Interviewer: A histidine stands at one edge of our site on DNA-binding protein HU from Alphaproteobacteria, beside a stretch of hydrophobic and acidic side chains.

The target is: MNTSELINQLAARHNITKELSKDIIHDMLHLIVSTAASGQDVSIAGFGKFKVTNRPARQGRNPSTGEVINIPASRKFSFTTAKAVRDELNGAKAAPPTKKKK

The starting minibinder, of 79 residues, is: PGEAELGAEAMREFMREFRADMSFSEAVRRAERILRRTRRRMEKLGGPEEARRAFQRQMRRHLTKALFMRLTGQEPPPQ

Predicted starting complex, target first:
Amino acid sequence: MNTSELINQLAARHNITKELSKDIIHDMLHLIVSTAASGQDVSIAGFGKFKVTNRPARQGRNPSTGEVINIPASRKFSFTTAKAVRDELNGAKAAPPTKKKK
Amino acid sequence: PGEAELGAEAMREFMREFRADMSFSEAVRRAERILRRTRRRMEKLGGPEEARRAFQRQMRRHLTKALFMRLTGQEPPPQ
Repeated sequence: MNTSELINQLAARHNITKELSKDIIHDMLHLIVSTAASGQDVSIAGFGKFKVTNRPARQGRNPSTGEVINIPASRKFSFTTAKAVRDELNGAKAAPPTKKKK
Repeated sequence: PGEAELGAEAMREFMREFRADMSFSEAVRRAERILRRTRRRMEKLGGPEEARRAFQRQMRRHLTKALFMRLTGQEPPPQ
């Protein structure tokens, strides 16, 4: 399912225009990202938590030369599923062997 | 008079009707009804399409903020 299909399905289910459905979906995603980026985790009951975490600067090694290199600090956007979601997934029959590589 | 007054009237109507205990489907359907009716009235006035688009953006932002706060219990940052 891609974004257009999601937009269309929600529009039909709620009997609203595709334009409104698209706007709500895009705005909601934007609010999640901007809120998490501001330092406020976004928790959605029964679904999970979005957060931005800092990765501190550190030293690494150039694989070609073995030289120590400085790896700059960065930020990571992450999601942790709620227990309810994990319980639902683990109660479902296992999917067929995963041979789906793009 | 016209499109700006119609838009303000629609926004006041939405804010009065929206409740924290309202389902997501109900909130979205009410917003769509108000949007559709108000667009039709604005079209009858023959004003610029930009005014209708600005109204839709404003209503959409209020609806989305309200839904976000309902889902998370959090107010999104203003900027």

Designer: Every structure and binding outcome here is a prediction, with no experimental measurement behind it. Each mutant is built from, and compared with, the working design, meaning the best so far. Residues are the binder's unless assigned to the target.

Interviewer: Does the mutant with Leu35 to Phe, Arg60 to Lys, Thr64 to Tyr and Leu67 to Ile retain, exceed or fall short of the starting design's binding?

Designer: It is predicted to fall short. In helix 3, Arg60 originally forms a salt bridge with target Asp23, and Thr64 rests against target Asp27 and Met28. Tyrosine may crowd that spot, but the mutant has no reliable placement to inspect.

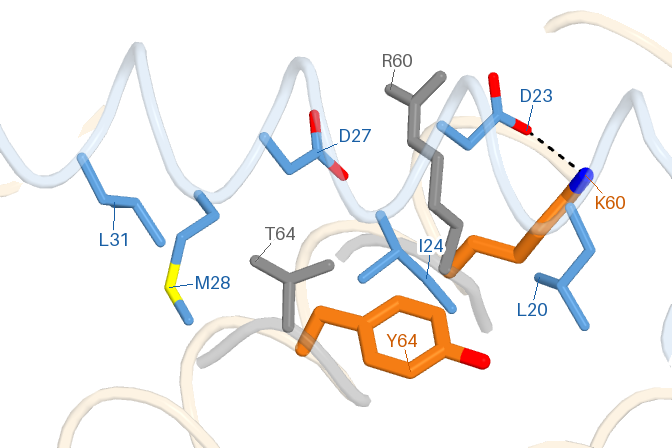
Thr64 to Tyr and Arg60 to Lys, old side chains gray and new ones orange, with target residues including Asp23, Asp27 and Met28 in blue. These views use one predicted model apiece and draw its polar contacts as dashes; the description keeps to bonds found in a majority of the models.

Interviewer: Do Ser25 to Asp, Glu32 to Arg, Gln74 to Glu and Pro77 to Glu damage binding?

Designer: They do; predicted binding suffers. All four original residues touch the target, including Gln74, which hydrogen-bonds to the backbone of target Asp41 and Ser43. The new contacts are uncertain, and this mutant alone cannot assign blame.

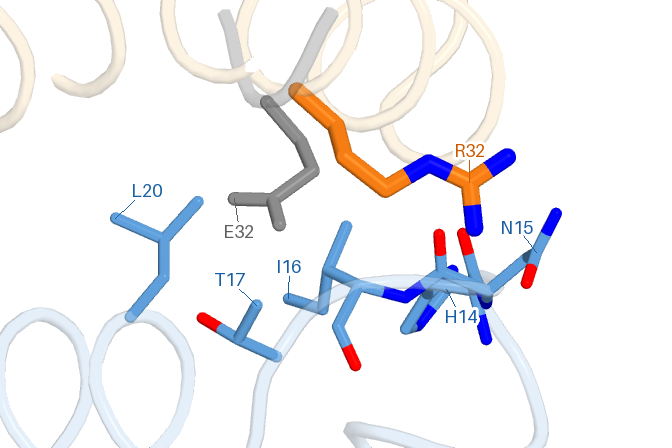
Glu32 to Arg, overlaid on the earlier pose, near target Asn15, Ile16 and Leu20.

Interviewer: Are Ser25 to Gln, Leu63 to Ile, Glu75 to His and Pro77 to Asp favourable?

Designer: No, they are computed to be unfavourable, with no dependable complex. Ser25 hydrogen-bonds to target His14 and Leu63 meets target Ile24, so altered reach or branching could spoil either fit.

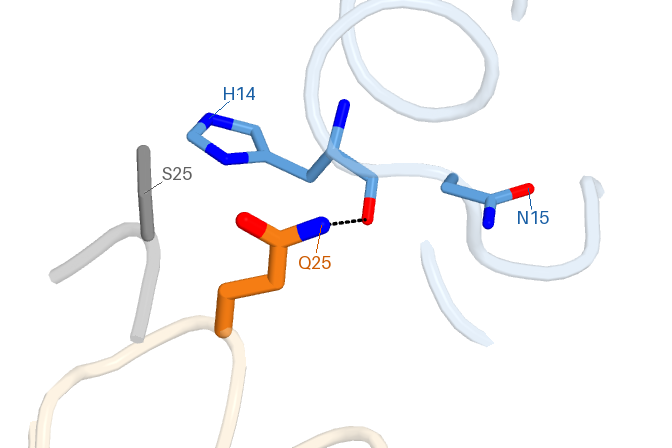
Ser25 to Gln beside target His14 and Asn15.

Interviewer: What's the likely effect of Thr64 to Phe, Phe68 to Glu, Leu71 to Thr and Glu75 to Ser?

Designer: A predicted loss in binding. Phe68 lies on a hydrophobic patch formed by target Met28, Leu31, Ile32, Thr35 and Val42. Burying a charge there is probably costly, though the mutant's arrangement is unresolved.

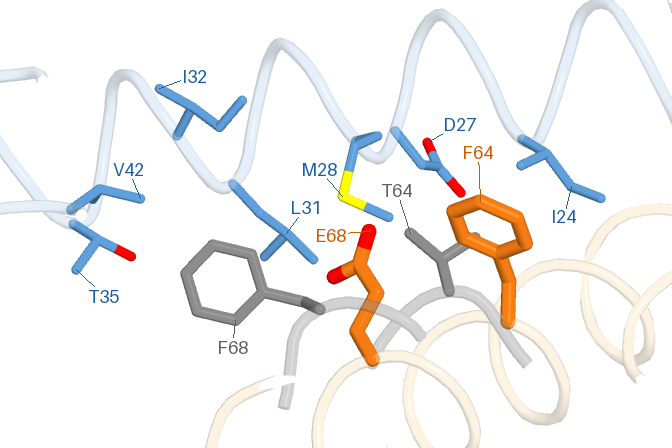
Phe68 to Glu and Thr64 to Phe, overlaid on the earlier pose, near target Asp27, Met28 and Leu31.

Interviewer: Rate Lys65 to Met with Leu71 to Pro as positive, negative or null for affinity.

Designer: Negative, by prediction. Both original residues only graze the target, and the mutant finds no clear position. Proline lacks a backbone amide hydrogen and may disrupt helix 3.

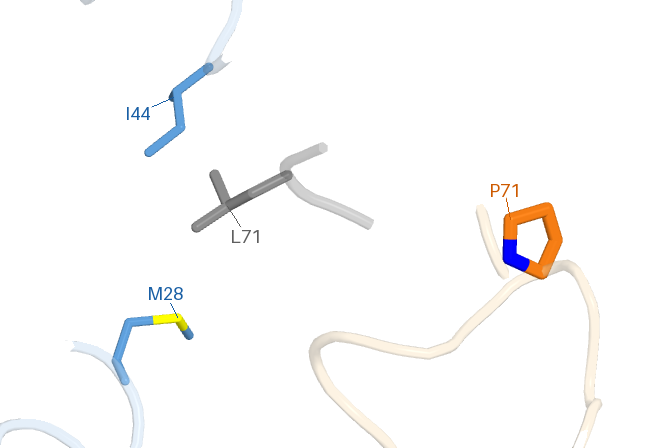
Leu71 to Pro, overlaid on the earlier pose, near target Met28 and Ile44.

Interviewer: How does Leu71 to Tyr with Pro76 to Thr compare with the working design?

Designer: Its modelled binding falls short, and its placement is doubtful. Pro76 leans on target Leu31. Threonine might loosen that loop, or tyrosine might be too bulky near target Ile44.

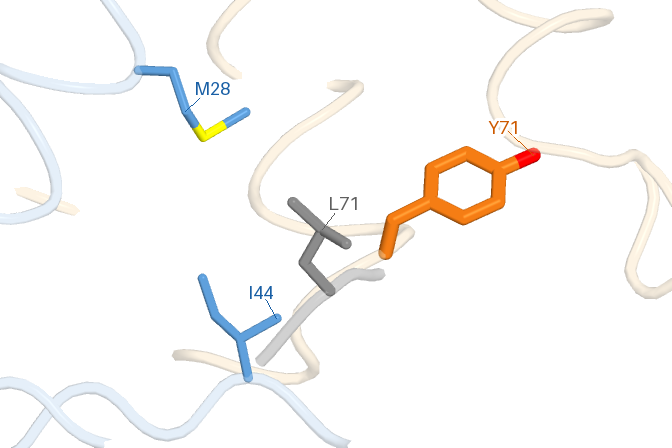
Leu71 to Tyr, overlaid on the earlier pose, near target Met28 and Ile44.

Interviewer: Is binding harmed by Val28 to Tyr, Arg39 to Lys, Thr72 to Asp and Gln74 to Asn?

Designer: It is, in the prediction. Val28 nestles against target Ile16 and Ile24, where a large ring may not fit, and the shorter Asn74 may miss the target backbone. No trustworthy structure confirms either idea.

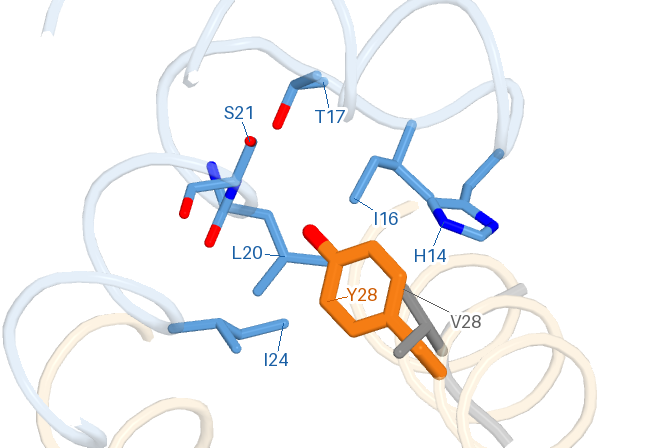
Val28 to Tyr, overlaid on the earlier pose, near target Ile16, Leu20 and Ile24.

Interviewer: Is Ser25 to Glu with Phe68 to Leu a favourable change?

Designer: No, it is predicted to be unfavourable, with uncertain contacts. Leucine may cover the hydrophobic patch less fully, or glutamate may overshoot target His14.

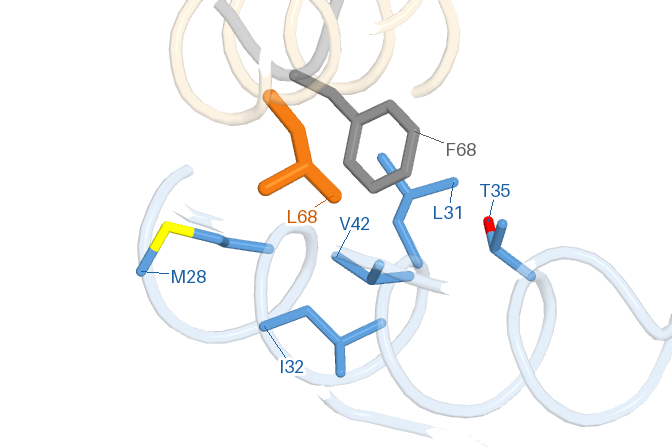
Phe68 to Leu with target Met28, Leu31 and Val42.

Interviewer: What should we expect from Ser25 to Asp with Glu32 to Arg?

Designer: A large predicted gain, making this the working design. Asp25 keeps the hydrogen bond to target His14. Where Glu32 lies against target Ile16 and Leu20, Arg32 donates a hydrogen bond to the backbone of target Asn15, which a charged glutamate cannot do.

Helix 3 adjusts too. Met59 gains contact with target Leu20, Leu67 replaces Thr64 against target Met28, and Thr64 hydrogen-bonds to target Asp27, while Phe68 loses target Ile32 and Thr35. The same pair fares worse alongside Glu74 and Glu77, implicating one or both of those glutamates.

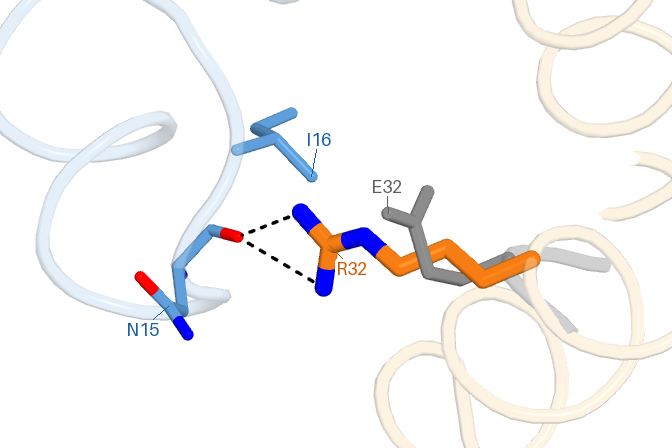
Glu32 to Arg, with the old binder overlaid on the new pose, near target Asn15 and Ile16.

Interviewer: How do you rate Phe24 to Gln, Arg32 to Gly, Phe68 to Asn and Gln79 to Leu for affinity?

Designer: Strongly negative, as modelled, with no credible complex. The mutant gives up Phe24's ring against target His14, Arg32's hydrogen-bonding side chain and Phe68's ring against target Met28 and Leu31. Any of these could matter.

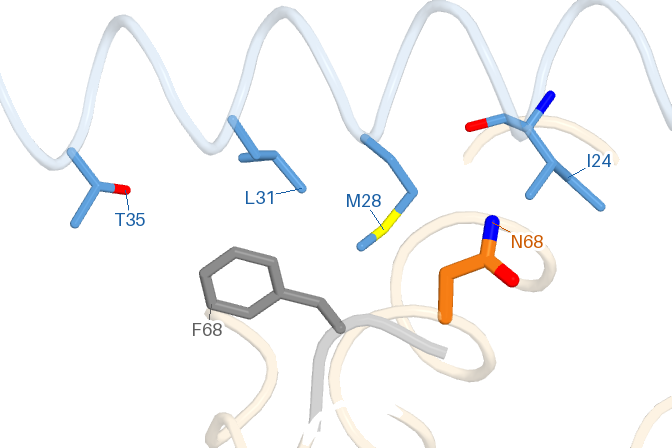
Phe68 to Asn, overlaid on the earlier pose, near target Met28 and Leu31.

Interviewer: Does Leu45 to Glu with Gln74 to Met match, exceed or trail the working design?

Designer: It trails far behind in predicted binding. Leu45 has no lasting target contact, while methionine cannot reproduce Gln74's hydrogen bond to target Asp41. With the mutant's position unsettled, the cause stays open.

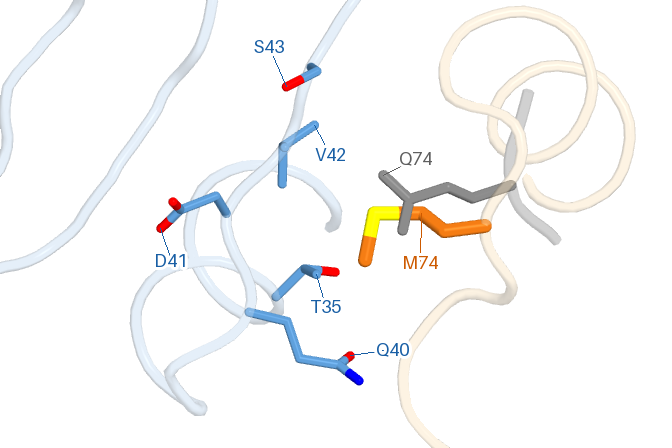
Gln74 to Met with target Gln40, Asp41 and Ser43.

Interviewer: Does Arg32 to Leu with Gln79 to Leu damage binding?

Designer: It does; computed binding suffers badly. Leu32 touches target Ile16 but loses the bond to target Asn15, and Met59 leaves target Leu20, although Arg60 gains contact with target Asp27. Position 79 meets target Leu31 either way, so I suspect the missing arginine.

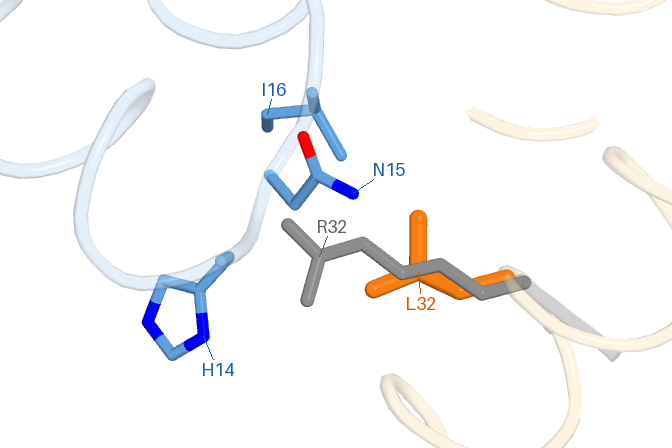
Arg32 to Leu, with the old binder overlaid on the new pose, near target His14, Asn15 and Ile16.

Interviewer: Would you call Ala20 to Glu with Gln74 to Met favourable?

Designer: No, the prediction is very unfavourable. Ala20 makes no persistent target contact, and Gln74's hydrogen-bonding amide is again removed. There is no convincing bound structure to explain the drop.

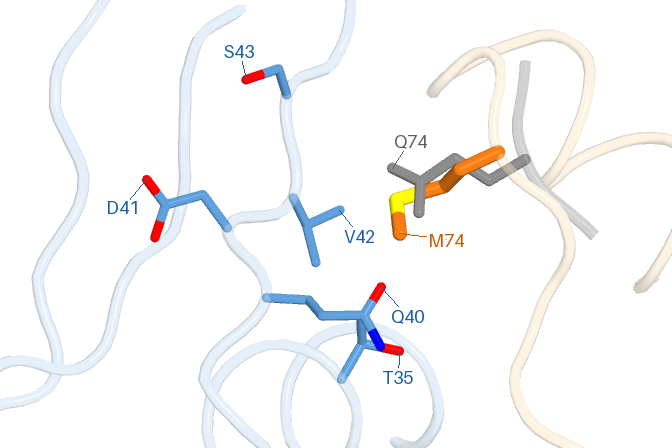
Gln74 to Met beside target Gln40, Asp41 and Val42.

Interviewer: What's the likely effect of Ala20 to Glu, Leu45 to Glu, Arg70 to Ile and Gln74 to Met?

Designer: A predicted gain, and all four enter the working design. Met74 trades the backbone bond for contact with target Gln40, and Phe68 regains target Val42. The other three make no sustained target contact.

Only Ile70 is absent from both earlier Met74 mutants, so it may help, perhaps through the binder's own structure. But the two glutamates are also newly combined, and the contacts don't explain the reversal.

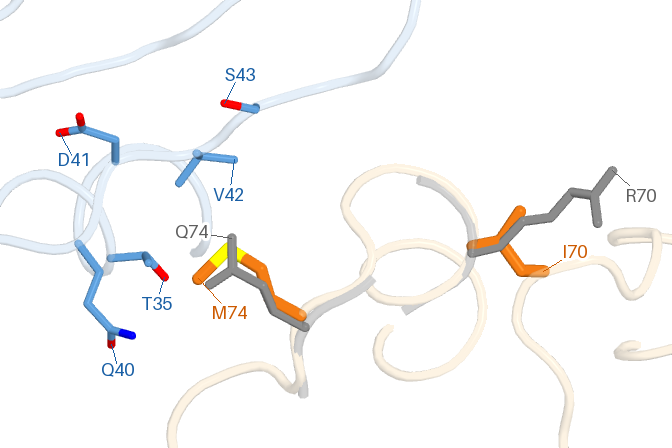
Gln74 to Met and Arg70 to Ile with target Gln40, Asp41 and Val42.

Interviewer: Rate Asp25 to Thr, Thr64 to Arg, Leu67 to Trp and Phe68 to Asp for affinity.

Designer: It is expected to be strongly negative. Thr64, Leu67 and Phe68 together cover target Asp27, Met28, Leu31 and Val42. Two bulkier side chains and a carboxylate plausibly disrupt that fit, though the new geometry is unclear.

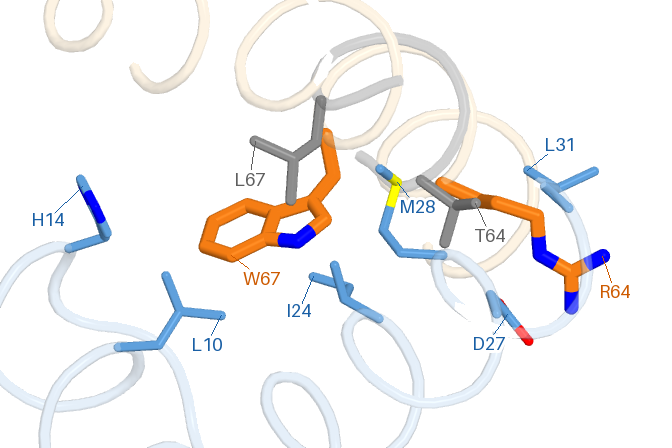
Thr64 to Arg and Leu67 to Trp, overlaid on the earlier pose, near target Ile24, Asp27 and Met28.

Interviewer: Where do Glu26 to Gly, Lys44 to Arg, Gln56 to Tyr and Pro77 to Ser leave binding?

Designer: Far short of the working design, by prediction, with no secure placement. Of the original four, only Pro77 consistently touches the target, at its Leu31. Losing that may hurt, as may a flexible glycine in helix 2.

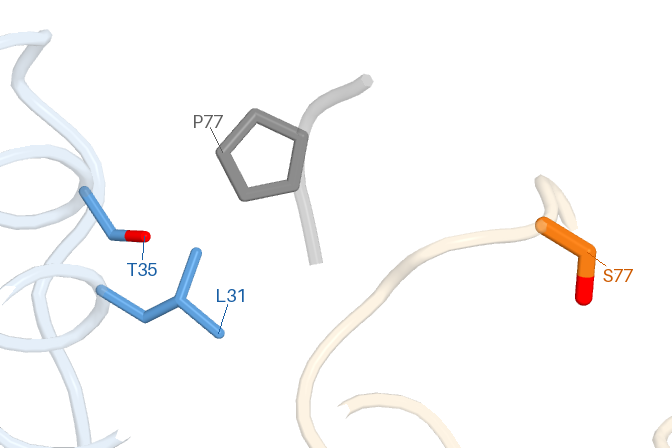
Pro77 to Ser, overlaid on the earlier pose, near target Leu31 and Thr35.

Interviewer: Does Asp25 to Ser with Gln56 to Arg damage binding?

Designer: It doesn't; predicted binding is about the same, so the working design stays. Ser25 still hydrogen-bonds to target His14. Position 56, previously disengaged, gains a salt bridge to target Glu19, while Phe68 loses target Val42. These effects may be small or may cancel.

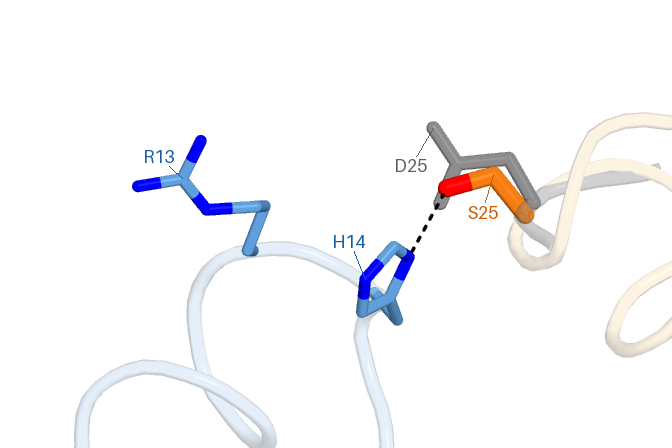
Asp25 to Ser beside target Arg13 and His14.

Interviewer: Which design is best overall?

Designer: The one carrying Ala20 to Glu, Ser25 to Asp, Glu32 to Arg, Leu45 to Glu, Arg70 to Ile and Gln74 to Met. It is predicted to bind far better than the start, with a confidently modelled interface.

Its sequence is: PGEAELGAEAMREFMREFREDMSFDEAVRRARRILRRTRRRMEKEGGPEEARRAFQRQMRRHLTKALFMILTGMEPPPQ

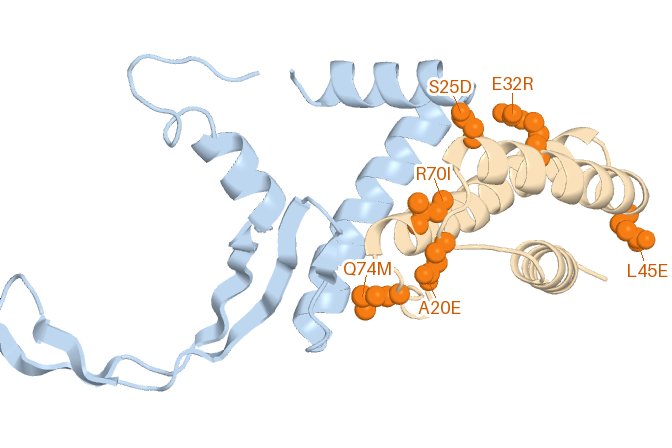
The final complex, target pale blue and binder pale orange, with side chains that differ from the start as orange spheres.

Interviewer: What does this target want from a binder?

Designer: The predictions favour a hydrophobic face on helix 3, with Met59, Leu63, Leu67 and Leu71 meeting target Leu20, Ile24, Met28 and Ile44 respectively, and Phe68 spanning target Met28, Leu31 and Val42. Alongside, positive Arg60 pairs with target Asp23 and Asp27, and small, polar Thr64 bonds to the latter.

On helix 2, they favour Arg32 reaching the backbone of target Asn15, a short hydrogen-bonding Asp or Ser at 25 for target His14, and nonpolar Phe24 and Val28 nearby. In the tail, Pro76 and Pro77 cover target Leu31, while Met74 is supported only with its accompanying replacements.

They discourage polar or smaller residues at 68, bulk at 28 or 64, proline within helix 3 and loss of the tail prolines. Every mutant combines replacements, so these preferences for single positions remain inferences.